Client: The target is the ATP-dependent Clp protease adaptor ClpS from Pelagibacterium.

Target sequence: MSDTSTEKSTKTITKPEKPRLHKVILVNDDFTPREFVVTVLKKVFALTEDEAYARMMTAHTHGVCTIAVYTREVAETKAEDAIEAGQRAGFPLMVTTEPEE

Starting minibinder: DELLEAIDALEEAVDDPDASVEDIYEAQEDVVEAGKRKNPKLSRMLDVANREARRKLRRVRETGDPASRRRLLRDFDNFVGRMRIISPKLQQ

Predicted starting complex, target first:
């Protein structure tokens, strides 16, 4: 006597997580020298001098400027590298991240 | 000095293994308010820092993600460092 049983396995499909891009934002302060800001933007963010100067001046004029956009982990690492460079030089350079919408 | 006392309290909270991220955030709010009273020109920078901390705290609460918690704690420590550089310059 053969025993018949049928079972269907149902696979639960988990929706893949969307890539989350994050802006890295330069925040103006009155204590970090302009040429130091330009140096950090060139070194950490690989900007040309003209690009770095423009971003520094935008932050000076408007209070903040988006430097670049990356995945969350890269954005956080870049922001941390910039902050550390400022601290080593004795400047309160402020770089933050936020989700891009 | 109200600002220096607030910075000291925040640094102590950041270093305390028993402090919650909520306790640390409250201590940062005290630094923000003391900083604004000391020099109103700092308000935008301090408000941006406070807004970022609130956003990241919400993410930690919603996700429980240990990496998000570590990033928030690092942000608090970096804020202490910035304020330690800024505060002596405000007496000039």
């Amino acid at each position: 006597m053969s025993d018949t049983s049928t079972e269907k396995s149902t696979k639960t499909i988990t929706k893949p997580e969307k890539p989350r891009l994050h802006k890295v934002i330069l925040v103006n302060d009155d204590f970090t020298p302009r040429e130091f800001v330009v140096t950090v933007l060139k070194k950490v963010f690989a900007l040309t001098e003209d690009e770095a100067y423009a971003r520094m001046m935008t932050a000076h004029t408007h209070g903040v400027c988006t430097i670049a956009v990356y995945t969350r982990e890269v954005a956080e690492t870049k922001a941390e590298d910039a902050i550390e460079a400022g601290q080593r030089a004795g400047f309160p350079l402020m770089v933050t991240t936020e989700p891009e919408e | 000095d109200e600002l220096l006392e607030a910075i000291d309290a925040l640094e102590e909270a950041v270093d305390d293994p028993d402090a919650s991220v909520e306790d640390i955030y409250e201590a940062q709010e005290d630094v923000v308010e003391a900083g604004k009273r000391k020099n109103p020109k700092l308000s935008r920078m301090l408000d941006v820092a406070n807004r970022e901390a609130r956003r990241k705290l919400r993410r930690v609460r919603e996700t429980g993600d240990p990496a998000s918690r570590r990033r928030l704690l690092r942000d608090f420590d970096n804020f202490v460092g910035r304020m330690r550089i800024i505060s002596p310059k405000l007496q000039q």

Consultant: Every structure and outcome here is a prediction, and none rests on measured binding.

Client: With the starting design as the reference, what does R71→W/N78→K do?

Consultant: This variant is expected to be a much weaker binder. On binder helix 4, W71 still touches the target's E76 but loses arginine's salt bridge to it. K78 trades a hydrogen bond to target E80 for a salt bridge and leaves target I83. The binder's R55 also loses its contacts. Either edit could be responsible.

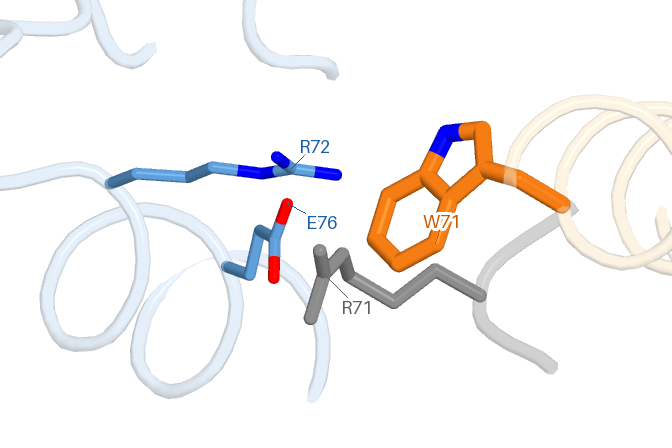
R71→W beside target R72 and E76, with the old side chain gray, the new one orange and target residues blue. Throughout, dashed lines are the polar contacts of just the one model drawn; the text goes by what most predictions agree on, which may be fewer bonds.

Client: What about E52→K/I86→L?

Consultant: Predicted binding is about the same, so the reference stays. On helix 3, K52 adds hydrogen bonds to the target's strand at T96 and T97, while L86 keeps isoleucine's contacts with target F31 and P92. The binder's R44 and R55 lose hydrogen bonds to the target backbone, perhaps offsetting the gain.

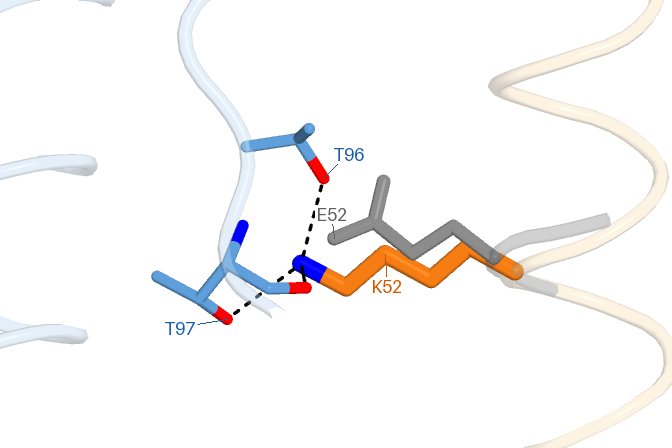
E52→K with target T96 and T97.

Client: And R71→L/R74→S?

Consultant: A much weaker binder is expected. The arginines form salt bridges with E76 and E80 on a target helix. Leucine only rests against E76, and serine makes no lasting contact, which suggests this acidic patch favors positive partners.

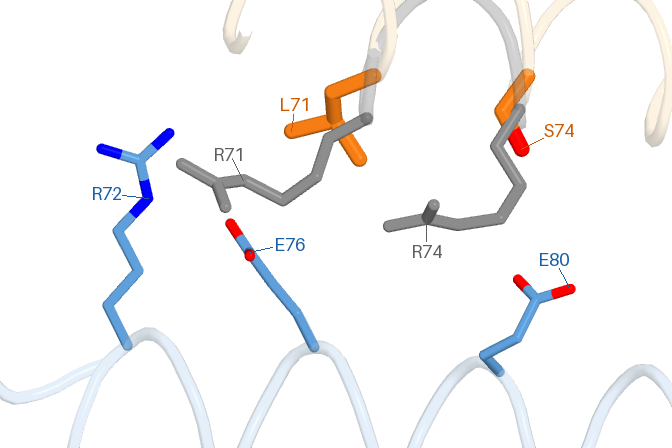
R71→L/R74→S with target R72, E76 and E80.

Client: How does R82→N/I85→M fare?

Consultant: It is expected to be a far weaker binder. The shorter N82 keeps target P92 but loses M94, while M85 adds target Q87 to its contacts along the G90 to P92 loop. The binder shifts, and its R44 and R55 lose their bonds to the target backbone. The edits' effects cannot be separated.

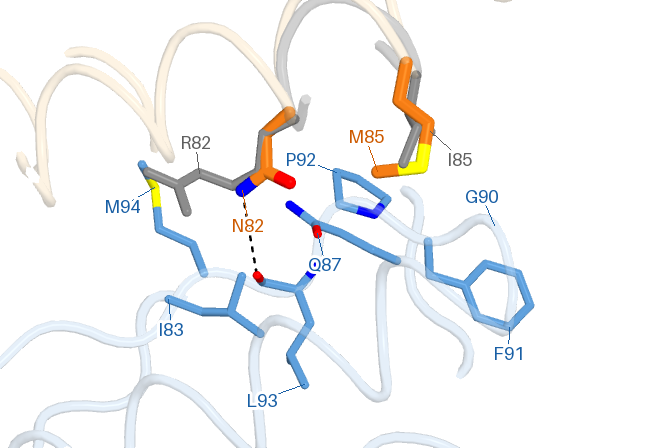
R82→N/I85→M with target I83, Q87 and G90 through M94.

Client: What happens with R74→S/R82→M?

Consultant: Expect a much weaker binder. M82 preserves the contacts with target P92 and M94, but S74 only grazes target E80. Losing that salt bridge is a plausible cost, shared with the earlier serine variant, though neither isolates it.

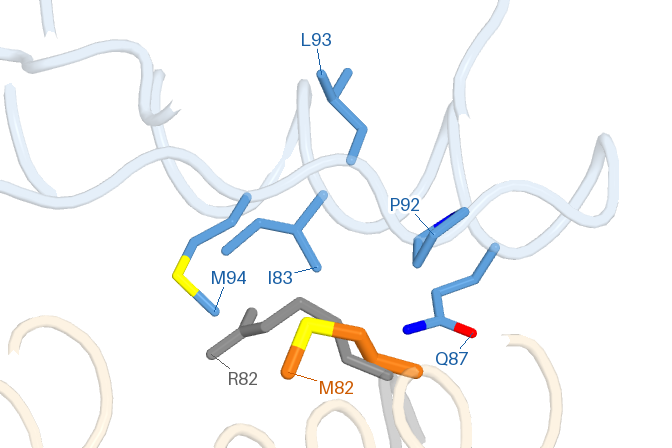
R82→M with target P92, L93 and M94.

Client: What does A49→L/K56→E give?

Consultant: This helix 3 pair is expected to make a weaker binder. The larger L49 settles against target M94, but the binder's V48 loses its hold there. E56 gains a salt bridge to target R72 while approaching the like charge of target E76. Both gains may thus carry a price.

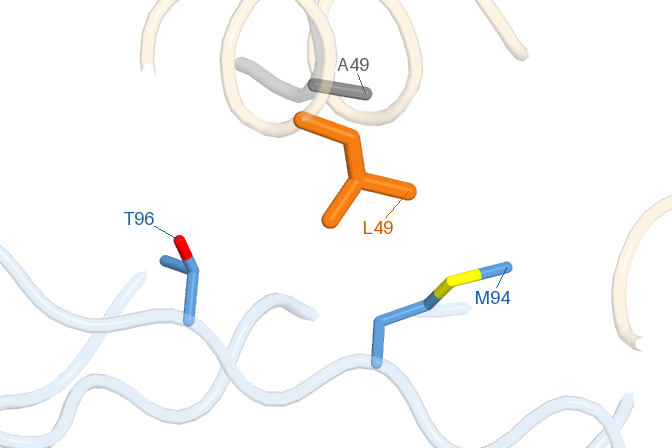
A49→L with target M94 and T96.

Client: And K56→A/R82→F?

Consultant: The variant is expected to be a much weaker binder. A56 gives up only glancing contacts, and F82 still meets target P92 and M94. Elsewhere, binder V48 leaves M94 and binder R55 loses its bond to the target's T97 backbone, but new salt bridges appear. The contacts do not clearly explain so large a drop.

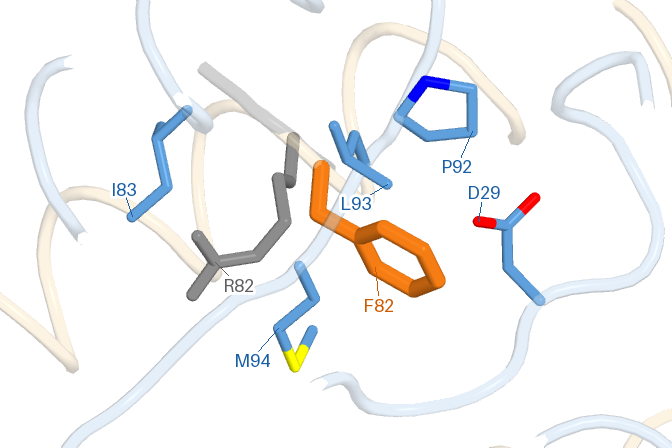
R82→F with target D29, P92 and M94.

Client: How about R71→K/I85→L?

Consultant: A far weaker binder is predicted. K71 stays positive but loses the salt bridge to target E76. L85 keeps target G90 while losing F91 and P92, so isoleucine's branching may fit that loop better. Either loss could matter.

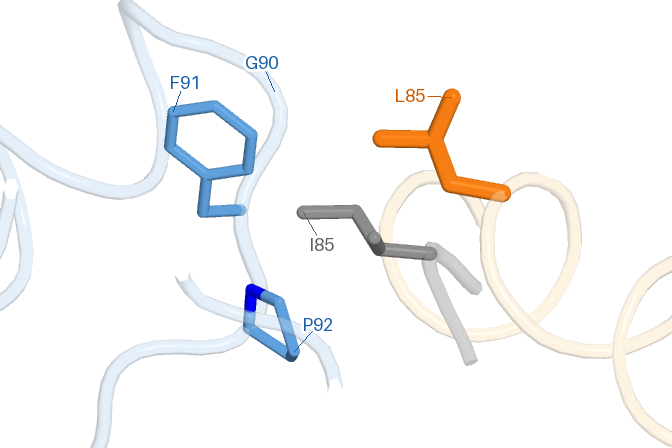
I85→L with target G90, F91 and P92.

Client: What follows from R55→K/R71→S?

Consultant: It is expected to be a much weaker binder. K55 forms a salt bridge with target E98, giving up the hydrogen bond to the target's T97 backbone and the contact with P99. The small S71 no longer reaches target E76. The new charge pair apparently cannot cover those losses.

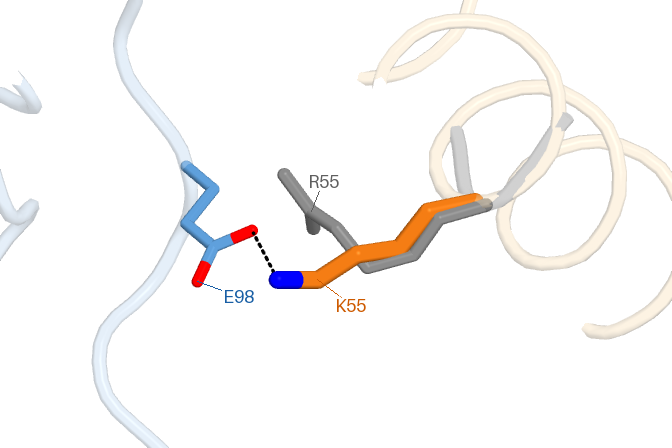
R55→K near target E98, with the old binder laid onto the new pose.

Client: And R59→H/K89→M?

Consultant: This should be a comparable binder by prediction, and the reference stays. H59 removes a positive charge near target R72 but makes no stable contact. M89 lies against target F31 as lysine does, suggesting that this contact needs only a hydrocarbon stretch.

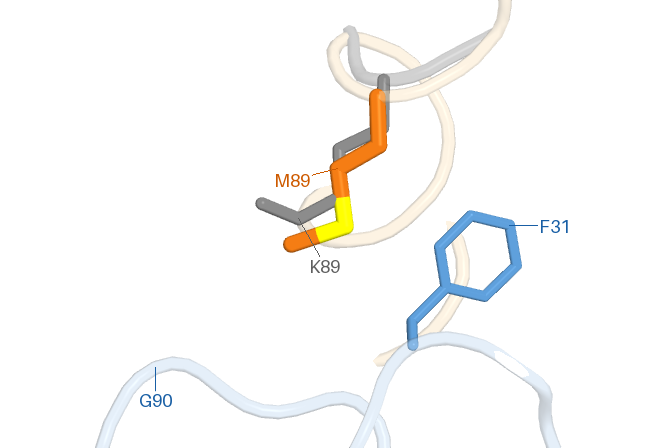
K89→M with target F31 and G90.

Client: What does R59→Y/R82→N do?

Consultant: It is expected to be a stronger binder and becomes the reference. Y59 only brushes target R72, ending a close approach of like charges. N82 loses target M94 but keeps P92, and its amide hydrogen bonds to the target's Q87 and L93 backbone. Those bonds may help, yet the same asparagine lacks them in the shifted I85→M variant, so any benefit seems to depend on its surroundings.

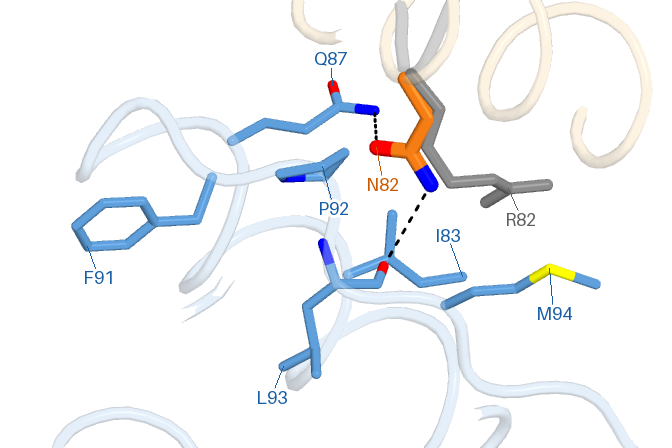
R82→N with target Q87, P92, L93 and M94.

Client: From there, what about R44→Y/R51→Q?

Consultant: A weaker binder is expected. Y44 lies against target G63 and V64 but loses arginine's hydrogen bond to the target's H62 backbone. Binder position 51 has no lasting target contact either way, so the missing bond is the likelier cause.

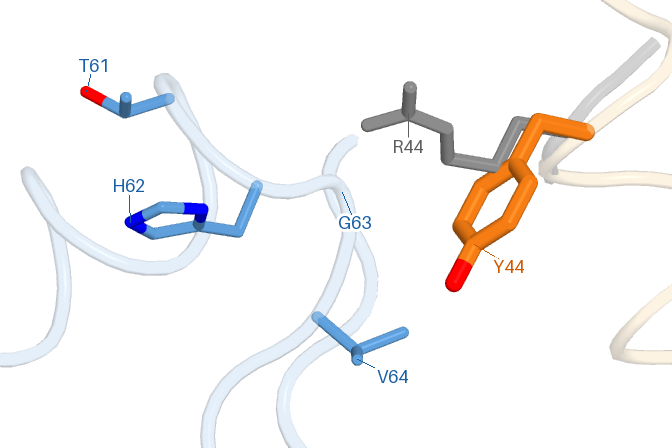
R44→Y with target T61 through V64.

Client: How does A49→S/D65→E fare?

Consultant: That variant is expected to be a weaker binder. In a binder loop, the longer E65 turns a faint contact with target R72 into a salt bridge. However, A49 sits against target M94 in this reference, and polar serine largely loses that contact, which may outweigh the gain.

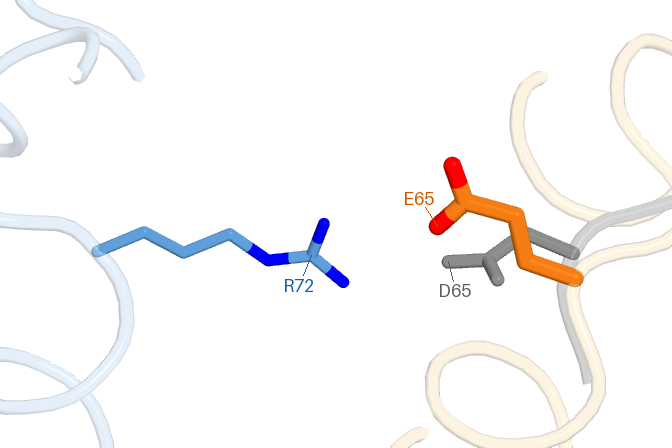
D65→E with target R72.

Client: And R44→N/M45→Y?

Consultant: The pair is expected to give a stronger binder, and both edits join the reference. N44 hydrogen bonds to the target backbone at G63 in place of H62. Y45 keeps target M94, exchanges V27 for D29, and hydrogen bonds to the target's P92 backbone. A ring with a polar tip plausibly suits this mixed surface, though neither edit can take sole credit.

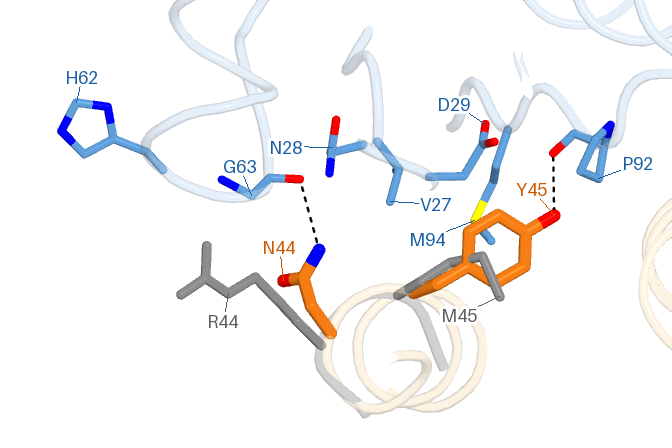
R44→N/M45→Y with target V27, D29, H62, G63, P92 and M94.

Client: What happens with K56→N/N78→E?

Consultant: It is expected to be a far weaker binder. Its placement is too uncertain to describe new contacts. In the reference, K56 only skims the target, whereas N78 touches target I83 and hydrogen bonds with E80 and Q87. Glutamate might be repelled by E80, but that is an inference.

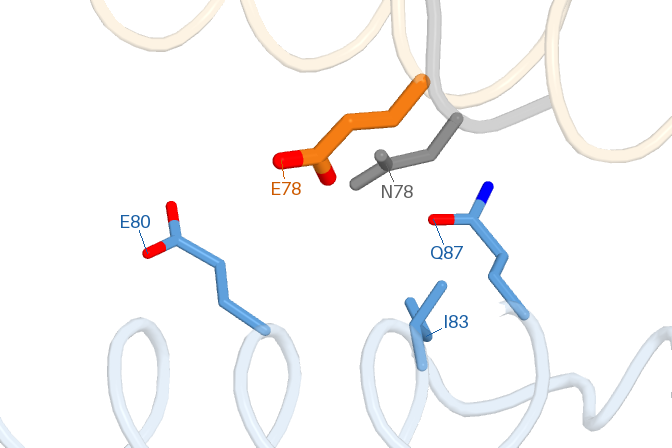
N78→E with target E80, I83 and Q87.

Client: What about D65→Y/R74→K?

Consultant: Predicted strength is essentially unchanged, so neither edit is kept. K74 preserves the salt bridge to target E80, consistent with charge being what matters there. Y65 loses the bridge that D65 makes to target R72 in this reference, apparently at little cost.

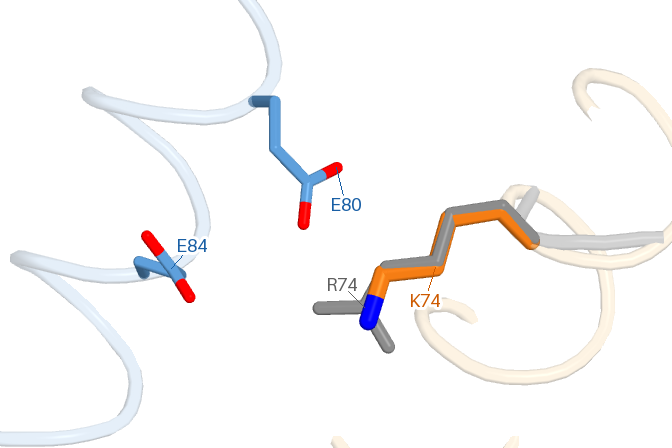
R74→K with target E80 and E84.

Client: And Y59→F/R71→K?

Consultant: An equally strong binder, roughly, is expected, and the reference stays. F59 brushes target R72 much as tyrosine does. K71 keeps touching target E76 but loses the reference's salt bridge to E80. Lysine is tolerated here, hinting that the drop with R71→K/I85→L owes more to the leucine or to the earlier reference.

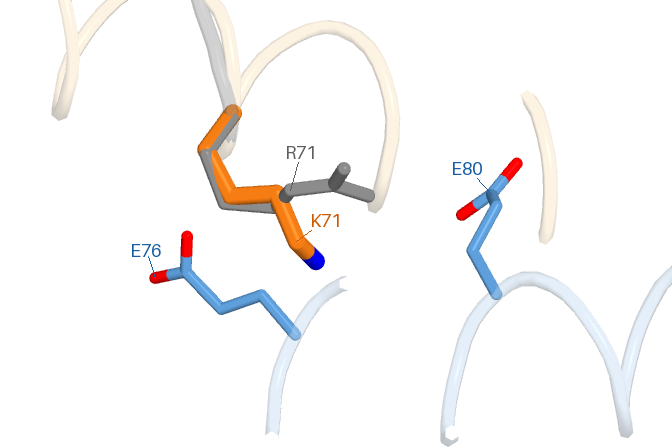
R71→K with target E76 and E80.

Client: Which design is best overall?

Consultant: The one carrying R44→N/M45→Y/R59→Y/R82→N. It is expected to be a much stronger binder than the start, and its interface is predicted with confidence.

Final sequence: DELLEAIDALEEAVDDPDASVEDIYEAQEDVVEAGKRKNPKLSNYLDVANREARRKLRYVRETGDPASRRRLLRDFDNFVGNMRIISPKLQQ

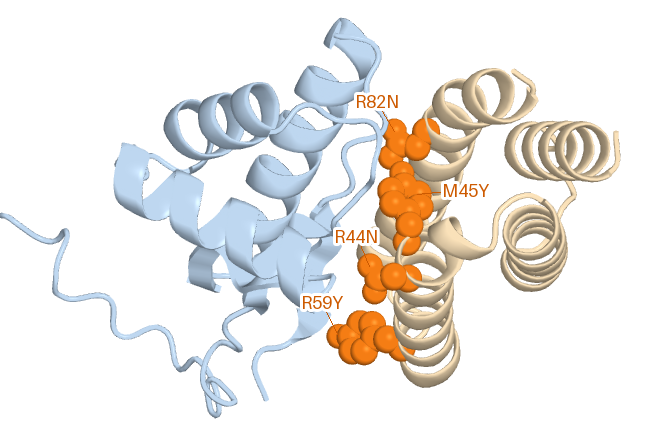
The whole final complex, with the target pale blue, the binder pale orange and side chains that differ from the start as orange spheres.

Client: What does this target want from a binder?

Consultant: On helix 3, the predictions favor side chains that hydrogen bond to the backbone of target loops, with N44 at G63 and Y45 at P92, plus a small nonpolar A49 against target M94. They also accommodate a neutral aromatic at binder position 59, near target R72.

On helix 4, they favor long positive residues at 71 and 74 facing target E76 and E80, and neutral amides at 78 and 82 bonding to target E80, Q87 and the L93 backbone. Isoleucine at 85 covers the target's G90 to P92 loop, while aliphatic side chains at 42, 86 and 89 meet target F31.

Because the edits come in pairs, these preferences are inferences. The predictions argue against removing the positive charge at binder position 71 or 74, adding a charge at 78, replacing A49 or I85, putting a hydrophobic residue at 82, or giving up the backbone bond from 44. An extra salt bridge alone is no reliable sign of stronger predicted binding.